# Design review: a minibinder against a Micromonosporaceae O-methyltransferase

The target is an O-methyltransferase from Micromonosporaceae.

Target sequence: MDARLAYELAELNANMSDVERLVTLHWGLSSVLRANVAGDVVEVGCNAGYTSVWLATTMRALAPERELVLFDSFAGMPPPGELDTHLPEGECLASAEQVEQNFRSRDLPMPRVVAGWFDETLAELPQRICFGYLDGDHYRSIQLSLEQVWPRLEPGGLLVIDDYCDLSRNERAWDGLPGVKKACDEFFAGTDHVVEVVPGTSDLTLGYVYKPTSDGGPR

Starting binder, the initial reference: MKRDDDEELDALLDTMEKAFLKNRRPRRSGPGNEDDLIEFLQETKEKLEKMLENEEDEEIRALLKFFIRFLEQIIDEVERFKRREEDEDED

The predicted pose of the binder on its target:
Amino acid sequence: MDARLAYELAELNANMSDVERLVTLHWGLSSVLRANVAGDVVEVGCNAGYTSVWLATTMRALAPERELVLFDSFAGMPPPGELDTHLPEGECLASAEQVEQNFRSRDLPMPRVVAGWFDETLAELPQRICFGYLDGDHYRSIQLSLEQVWPRLEPGGLLVIDDYCDLSRNERAWDGLPGVKKACDEFFAGTDHVVEVVPGTSDLTLGYVYKPTSDGGPR
Amino acid sequence: MKRDDDEELDALLDTMEKAFLKNRRPRRSGPGNEDDLIEFLQETKEKLEKMLENEEDEEIRALLKFFIRFLEQIIDEVERFKRREEDEDED
Repeated sequence: MDARLAYELAELNANMSDVERLVTLHWGLSSVLRANVAGDVVEVGCNAGYTSVWLATTMRALAPERELVLFDSFAGMPPPGELDTHLPEGECLASAEQVEQNFRSRDLPMPRVVAGWFDETLAELPQRICFGYLDGDHYRSIQLSLEQVWPRLEPGGLLVIDDYCDLSRNERAWDGLPGVKKACDEFFAGTDHVVEVVPGTSDLTLGYVYKPTSDGGPR
Repeated sequence: MKRDDDEELDALLDTMEKAFLKNRRPRRSGPGNEDDLIEFLQETKEKLEKMLENEEDEEIRALLKFFIRFLEQIIDEVERFKRREEDEDED
């Protein structure tokens, strides 16, 4: 793992918990790639592509034949719902040109970039996914991501879900985006799937869930 | 100097990757595998705690603390899985 790149990307985002997030993403992605879980890698909500660069660096080392597919509106955040008390409409504006520049400047294979709102673009998801990073922030964005990504996730694949806050399991978590956990709770209701929390040393707010393999079978 | 810190950090991150990889997969009810995994994770945690005692670089210290907390969470996950299997077998 390229530790210097992790700190460089964290400085560009001006957030120290970004290093812990990047390390977790590397471990999660490495785990499914080394286990030969089939499918491609997706990020839903890629913004300017700093996390995307990190994922691509891991893929170049472990599975250069797989595709990285990135989704973003490139028009900022959608109108917030009742649970979206942070990040007003239009925030987090980025461009596909920024993504392309970040990849080109680092001599990385160019990802497939799908621009537009998730209710329209997620139809472009790969048929088979080994790893998904869900970073849409708002309740509706995460809901759509789960509905479209989970069915395409291969057995043994992994979802990592940004801003998944459960203060009972991580007292340091940031609770500014409560819609993320709510979308997960509703989607996995009545199943044996559990989103696990990643405890940071600061306010890292991140969850993950593996899809069981066919050998493990549903419970 | 900074180069030596980078090598130590990379080795630490590789150790943690192995710990996470050992934990990941779906599990069939297998006798004793959870106990062996818990022991490995606890030994890894102890090594990191010892490294933390001697580490002076604040960035490396912060990552060691994160890794220790993450190992504690993984150990708890494996222990919860183990107890759930025991309860099901006894029912």

All structures are predicted, and every outcome comes from comparing computed interfaces rather than from measurement.

## 1. L9I/M16L

The L9I/M16L mutant is predicted to bind less avidly than the reference. In binder helix 1, Leu9 rests on target Ala3 and Met16 on target Trp27. Both replacements stay hydrophobic but change shape. The mutant cannot be placed reliably, so the cause is unclear.

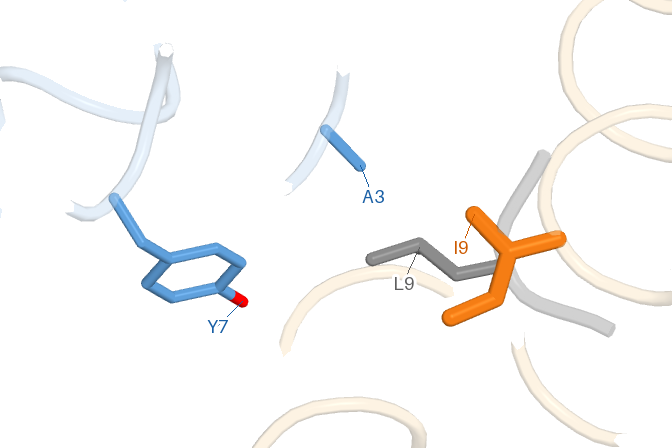
L9I beside target Ala3 and Tyr7, with the old side chain gray, the new one orange and target residues blue. Dashes in these pictures mark polar contacts in a single prediction; the description keeps to bonds found in a majority of the models.

## 2. L13G/P26S/F70E/E77H

Taken as a whole, L13G/P26S/F70E/E77H is expected to bind far less tightly than the reference. Binder Leu13 meets target Met1 and Val23, while binder Phe70, in helix 3, covers target Thr24, Trp27, Val198 and Tyr208. Removing one side chain and charging the other plausibly spoils this largely nonpolar packing.

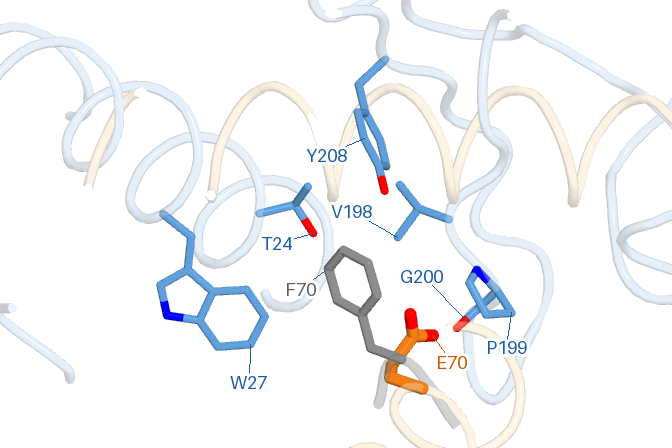
F70E overlaid on the reference pose, near target Thr24, Trp27, Val198 and Tyr208.

## 3. D6I/M51I

When it comes to D6I/M51I, predicted binding gets worse. Binder Asp6 forms a salt bridge with target Arg4 that isoleucine cannot make. Binder Met51, in helix 2, has no lasting contact with the target, though changing it could affect the fold.

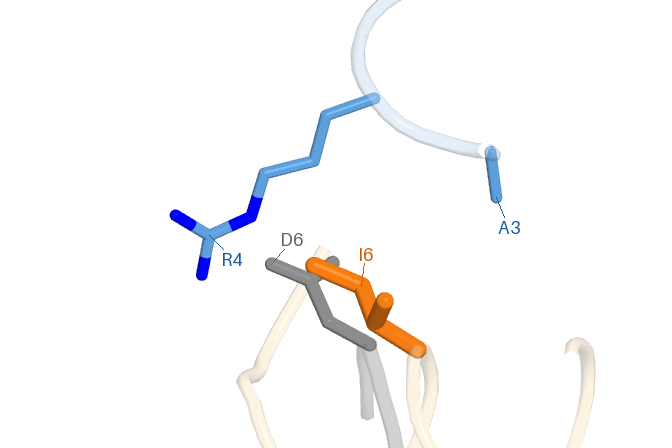
D6I beside target Ala3 and Arg4.

## 4. L63M/F66S

Per the model, binding after L63M/F66S moves sharply downward. Binder Leu63 lies against target Tyr7, and binder Phe66 nestles among target Glu20, Trp27, Val198, Gly200 and Leu204. A small, polar serine probably cannot fill that space, although neither edit is tested alone.

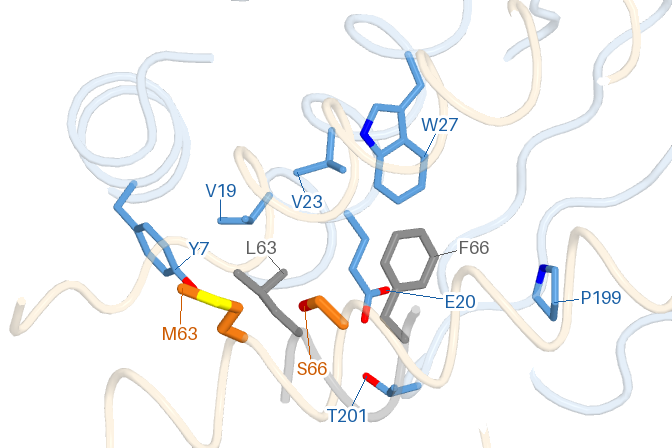
F66S and L63M overlaid on the reference pose, near target Tyr7, Glu20, Val23 and Trp27.

## 5. F20S/R69M

F20S/R69M pushes predicted binding downward. The ring of binder Phe20 sits against target Trp27, Gly28 and Tyr210. Binder Arg69 hydrogen-bonds to the backbone of target Gly200 but lies near the like-charged target Arg172. Any relief from repulsion seems outweighed by losing the ring, the hydrogen bond or both.

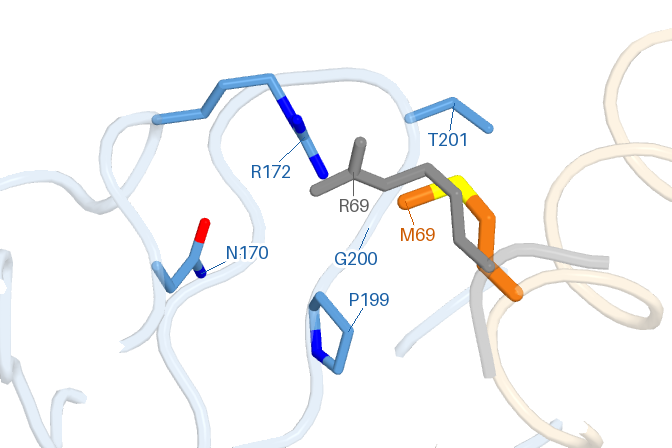
R69M beside target Arg172, Pro199 and Gly200.

## 6. D6P/E17R/E59N/E77N

With D6P/E17R/E59N/E77N, computed affinity worsens. Binder Glu17 pairs with target Arg34 and hydrogen-bonds to target His26 and Ser30, so an arginine here would face a like charge. Proline also forfeits binder Asp6's salt bridge. Either could matter, but there is no dependable pose to check.

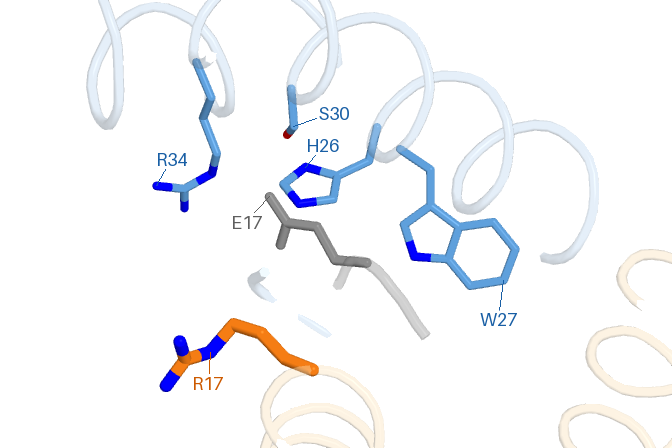
E17R overlaid on the reference pose, near target His26, Ser30 and Arg34.

## 7. F20M/L63F/F70Y/E85Q

The F20M/L63F/F70Y/E85Q mutant is predicted to bind less avidly than the reference. On the binder, position 20 loses its ring, 63 gains bulk and 70 gains a hydroxyl, while Glu85 has no stable contact to lose. The packing around target Trp27 may depend on shape as well as hydrophobicity.

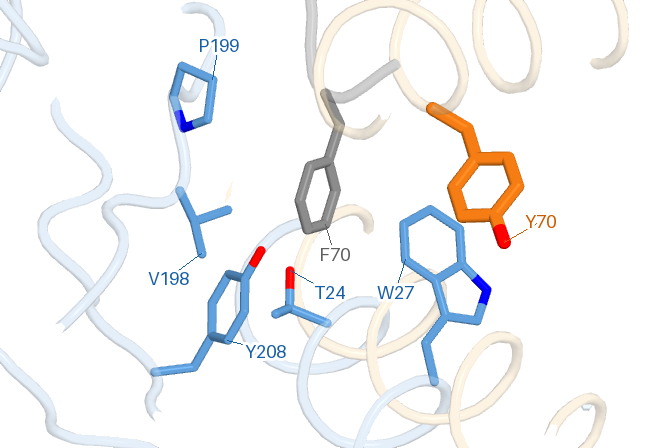
F70Y overlaid on the reference pose, near target Trp27, Val198 and Tyr208.

## 8. R24L/P26H/Q73W/R80K

Taken as a whole, R24L/P26H/Q73W/R80K is expected to bind less tightly than the reference. Arg24, in the binder's loop, lies along target Ser31 and Tyr210 and hydrogen-bonds to the backbone of target Gly156, which a leucine side chain cannot do. The other edits alter residues touching target Pro212, Pro199 and Glu196, so the cost may be shared.

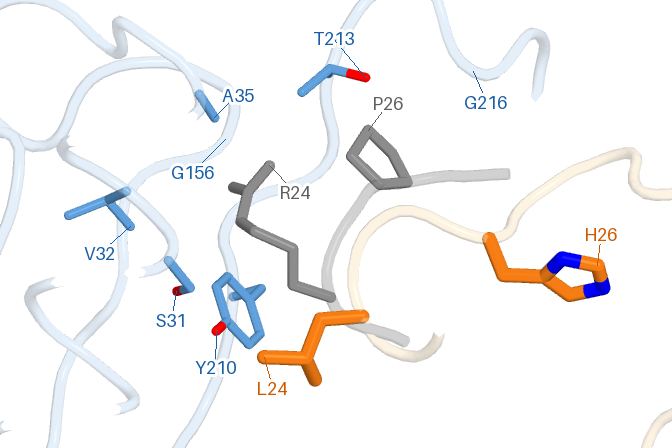
R24L and P26H beside target Ser31, Gly156 and Tyr210.

## 9. R28Y/L63P

When it comes to R28Y/L63P, modelled binding gets worse. Binder Arg28 touches target Asp215 from the loop, and tyrosine removes its complementary charge. Proline at binder position 63 lacks a backbone hydrogen-bond donor and may distort helix 3 near target Tyr7.

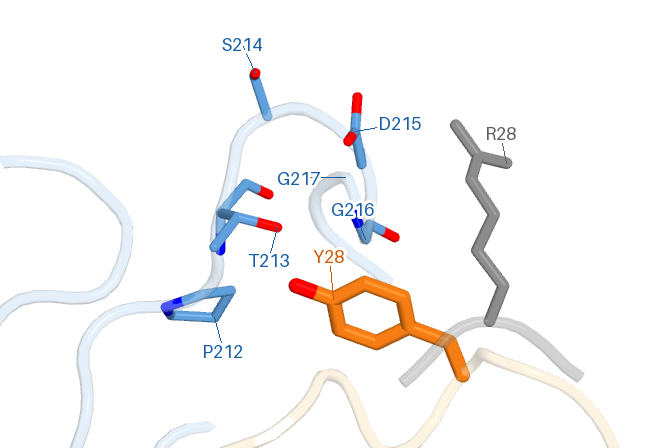
R28Y overlaid on the reference pose, near target Pro212 and Asp215.

## 10. F20N/E85K

Per the model, binding after F20N/E85K moves steeply downward. Binder Glu85 does not engage the target consistently, so suspicion falls on placing polar asparagine by target Trp27 and Tyr210. That fits the earlier losses of binder Phe20, though the charge reversal could contribute.

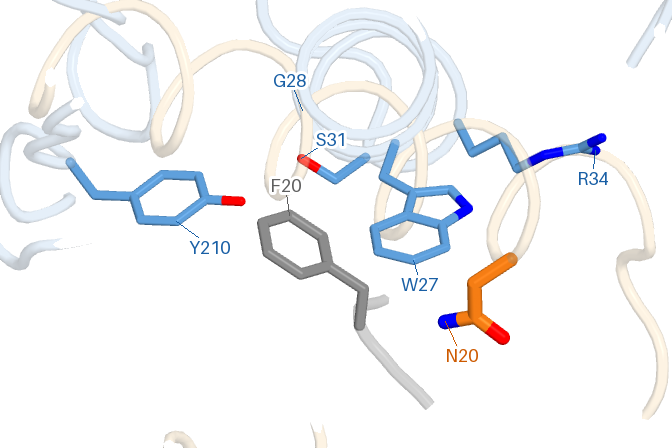
F20N overlaid on the reference pose, near target Trp27, Gly28 and Tyr210.

## 11. D6Y/D14M/L63Y/R69F

D6Y/D14M/L63Y/R69F pushes predicted binding downward. The new side chains cannot keep binder Asp6's salt bridge to target Arg4 or binder Arg69's hydrogen bond to target Gly200. Binder Asp14 only grazes target Met1, and position 63 grows bulkier. With the mutant's placement uncertain, these effects cannot be separated.

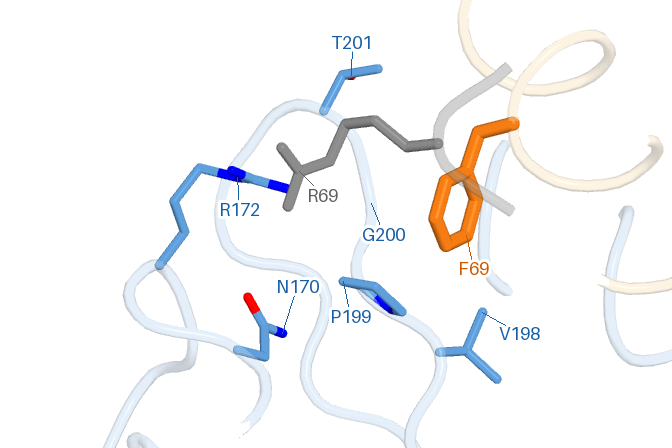
R69F beside target Arg172, Pro199, Gly200 and Thr201.

## 12. R24E/R84Y

With R24E/R84Y, computed affinity worsens. Glutamate cannot donate the hydrogen bond that binder Arg24 gives to the backbone of target Gly156. Binder Arg84 has no persistent target partner, making position 24 the likelier cause.

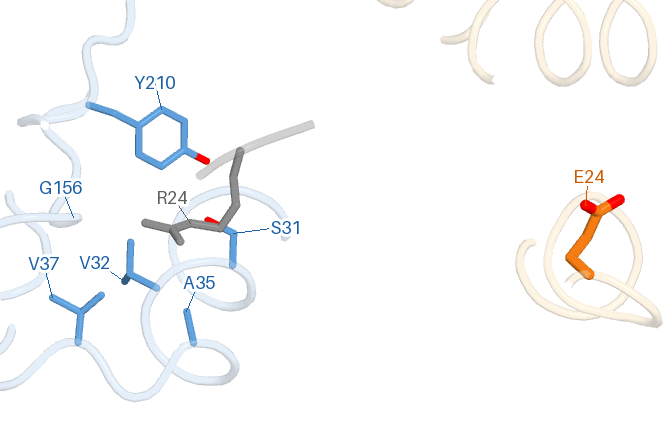
R24E overlaid on the reference pose, near target Ser31, Gly156 and Tyr210.

## 13. M16G/F20W

The M16G/F20W mutant is predicted to bind far more avidly and becomes the reference. Binder Trp20 keeps phenylalanine's contacts with target Trp27, Gly28 and Tyr210 and extends to target Thr24 and Tyr208. Binder Gly16 only brushes target Trp27, perhaps leaving room for the larger indole, but neither edit is isolated.

Binder Leu13 gains contact with target His26 and a backbone hydrogen bond to target Trp27, and binder Leu63 reaches target Val23. In exchange, binder Leu9 leaves target Ala3, binder Phe70 leaves target Trp27, and binder Glu17 loses its hydrogen bond to target Ser30.

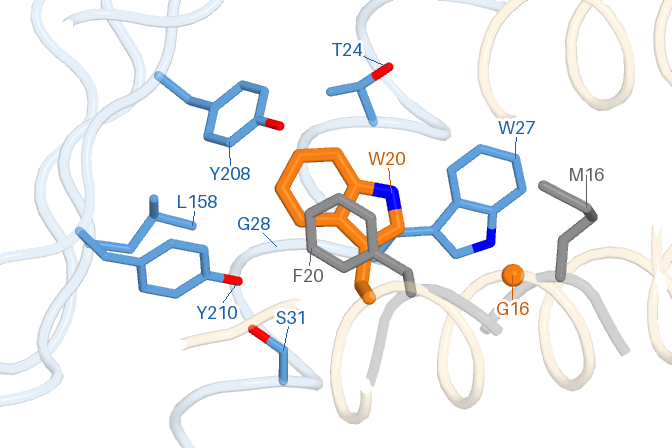
F20W and M16G beside target Thr24, Trp27, Tyr208 and Tyr210.

## 14. L9A/D10N/R25A/G32I

Taken as a whole, L9A/D10N/R25A/G32I is expected to bind far less tightly than the new reference. Binder Leu9 now rests on target Tyr7, whereas alanine only skims target Ala3. Binder Asn10 hydrogen-bonds to the backbone of target Met1 and Ala3, and binder positions 25 and 32 make little or no contact either way.

The binder shifts: despite some new contacts, its Leu13 leaves target His26 and its Arg24 leaves target Ser31 and Ala35. The shorter side chain at 9 may contribute to that movement.

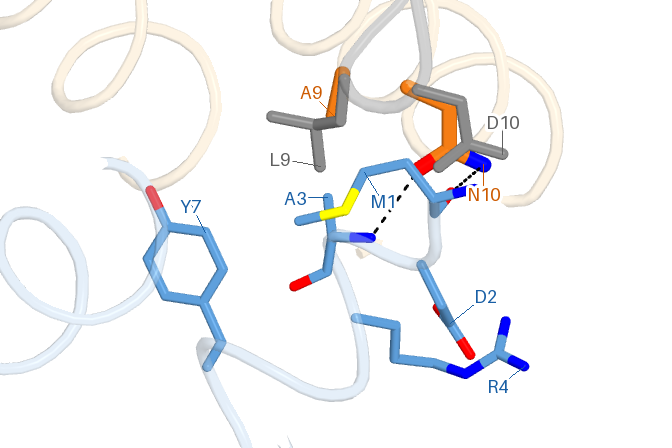
D10N and L9A beside target Met1, Asp2, Ala3 and Tyr7.

## 15. E17Y/W20L/E59K/Q73K

When it comes to E17Y/W20L/E59K/Q73K, predicted binding gets much worse. In the reference, binder Glu17 and Glu59 form salt bridges with target Arg34 and Arg4, respectively. Removing both acids while shrinking binder Trp20 probably costs charge pairing and packing together, though no trustworthy pose emerges.

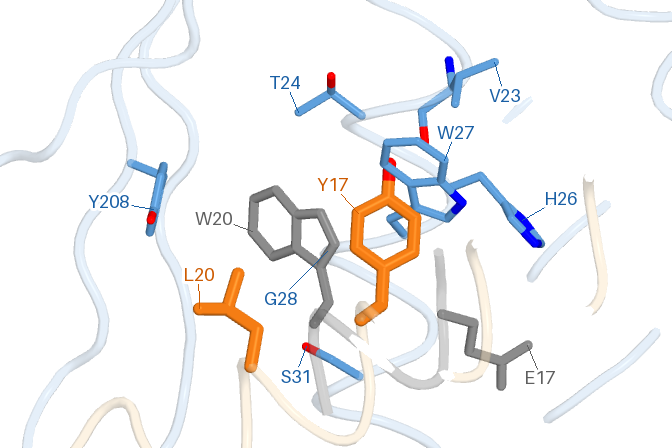
W20L and E17Y overlaid on the reference pose, near target His26, Trp27 and Tyr208.

## 16. D10E/L63F/F66H/Q73M

Per the model, binding after D10E/L63F/F66H/Q73M moves far downward. Histidine is smaller and more polar than binder Phe66 and may suit target Trp27, Val198 and Leu204 poorly, as inferred for serine. Enlarging binder Leu63 could also crowd target Val23. Both mutants at position 66 change 63 too, so blame remains uncertain.

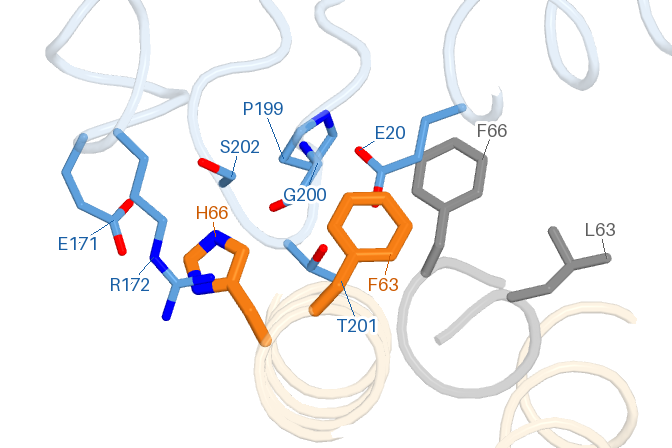
F66H and L63F overlaid on the reference pose, near target Glu20, Pro199, Gly200 and Thr201.

## 17. D5E/L21Y/R24M/F70H

D5E/L21Y/R24M/F70H pushes modelled binding downward. Binder Tyr21 keeps leucine's contact with target Ser31 and adds target Arg34 and Ala35, while binder position 70 trades target Val198 for Trp27. Binder position 5 is marginal either way. Binder Met24 loses all of arginine's contacts, including the hydrogen bond to target Gly156, which may outweigh the gains.

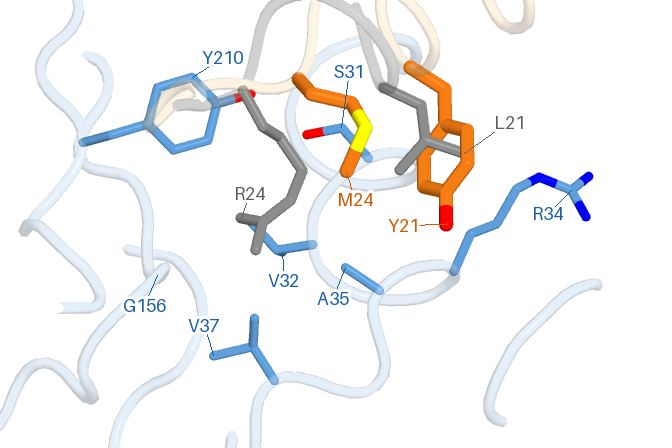
R24M and L21Y beside target Ser31, Arg34, Ala35 and Gly156.

## 18. D10N/A62K/R69L/R80Q

With D10N/A62K/R69L/R80Q, computed affinity improves, and this mutant becomes the reference. Binder Asn10 keeps the hydrogen bond to the backbone of target Ala3 while shedding a negative charge near target Asp2. Binder Lys62 settles against target Thr201, which alanine scarcely reaches.

Binder Leu69 also meets target Thr201. It gives up arginine's links to target Glu171, Pro199 and Gly200 but escapes the like charge of target Arg172. Binder position 80 stays disengaged, and binder Phe70 leaves target Val198. Less repulsion and new packing plausibly explain the gain, with no single edit isolated.

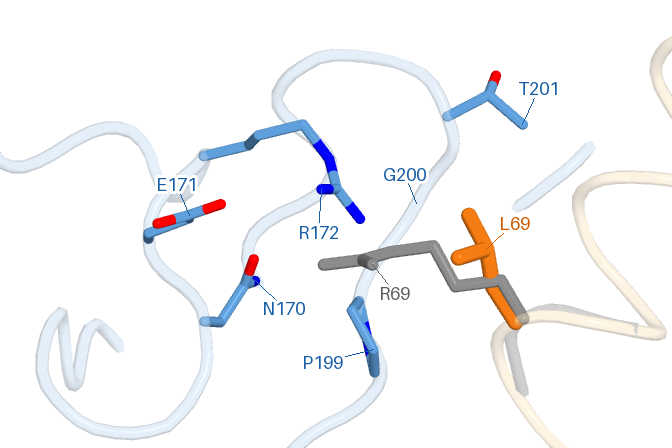
R69L beside target Glu171, Arg172 and Thr201.

## The final design

Mutant 18 is the best overall. It carries D10N/M16G/F20W/A62K/R69L/R80Q and is predicted to bind far better than the start, with a confidently modelled interface.

Final sequence: MKRDDDEELNALLDTGEKAWLKNRRPRRSGPGNEDDLIEFLQETKEKLEKMLENEEDEEIRKLLKFFILFLEQIIDEVEQFKRREEDEDED

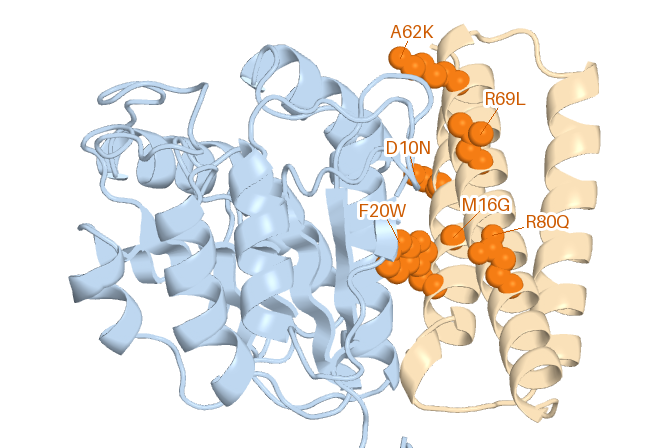
The whole final complex, with the target pale blue, the binder pale orange and side chains that differ from the start as orange spheres.

## What this target wants from a binder

The predictions favor a hydrophobic core around target Trp27. On the binder, that means tryptophan at 20, paired with glycine at 16, reaching target Tyr208 and Tyr210, and phenylalanine at 66 against target Val198 and Leu204. Binder Leu9, Leu13, Leu63, Phe67 and Phe70 extend this nonpolar face.

Around the core, they favor specific polar partners: binder Arg24 for the backbone of target Gly156, binder Glu17 for target Arg34, and binder Asp6 and Glu59 for target Arg4. Binder Asn10, Lys62 and Leu69 appear useful in combination, although neutral residues at 10 and 69 also occur in mutants predicted to bind worse.

The predictions disfavor nonaromatic residues at binder position 20, polar ones at 66 or 70, replacing Arg24, removing the paired acids, and proline within helix 3. Every mutant combines edits, so each of these single-position preferences remains an inference.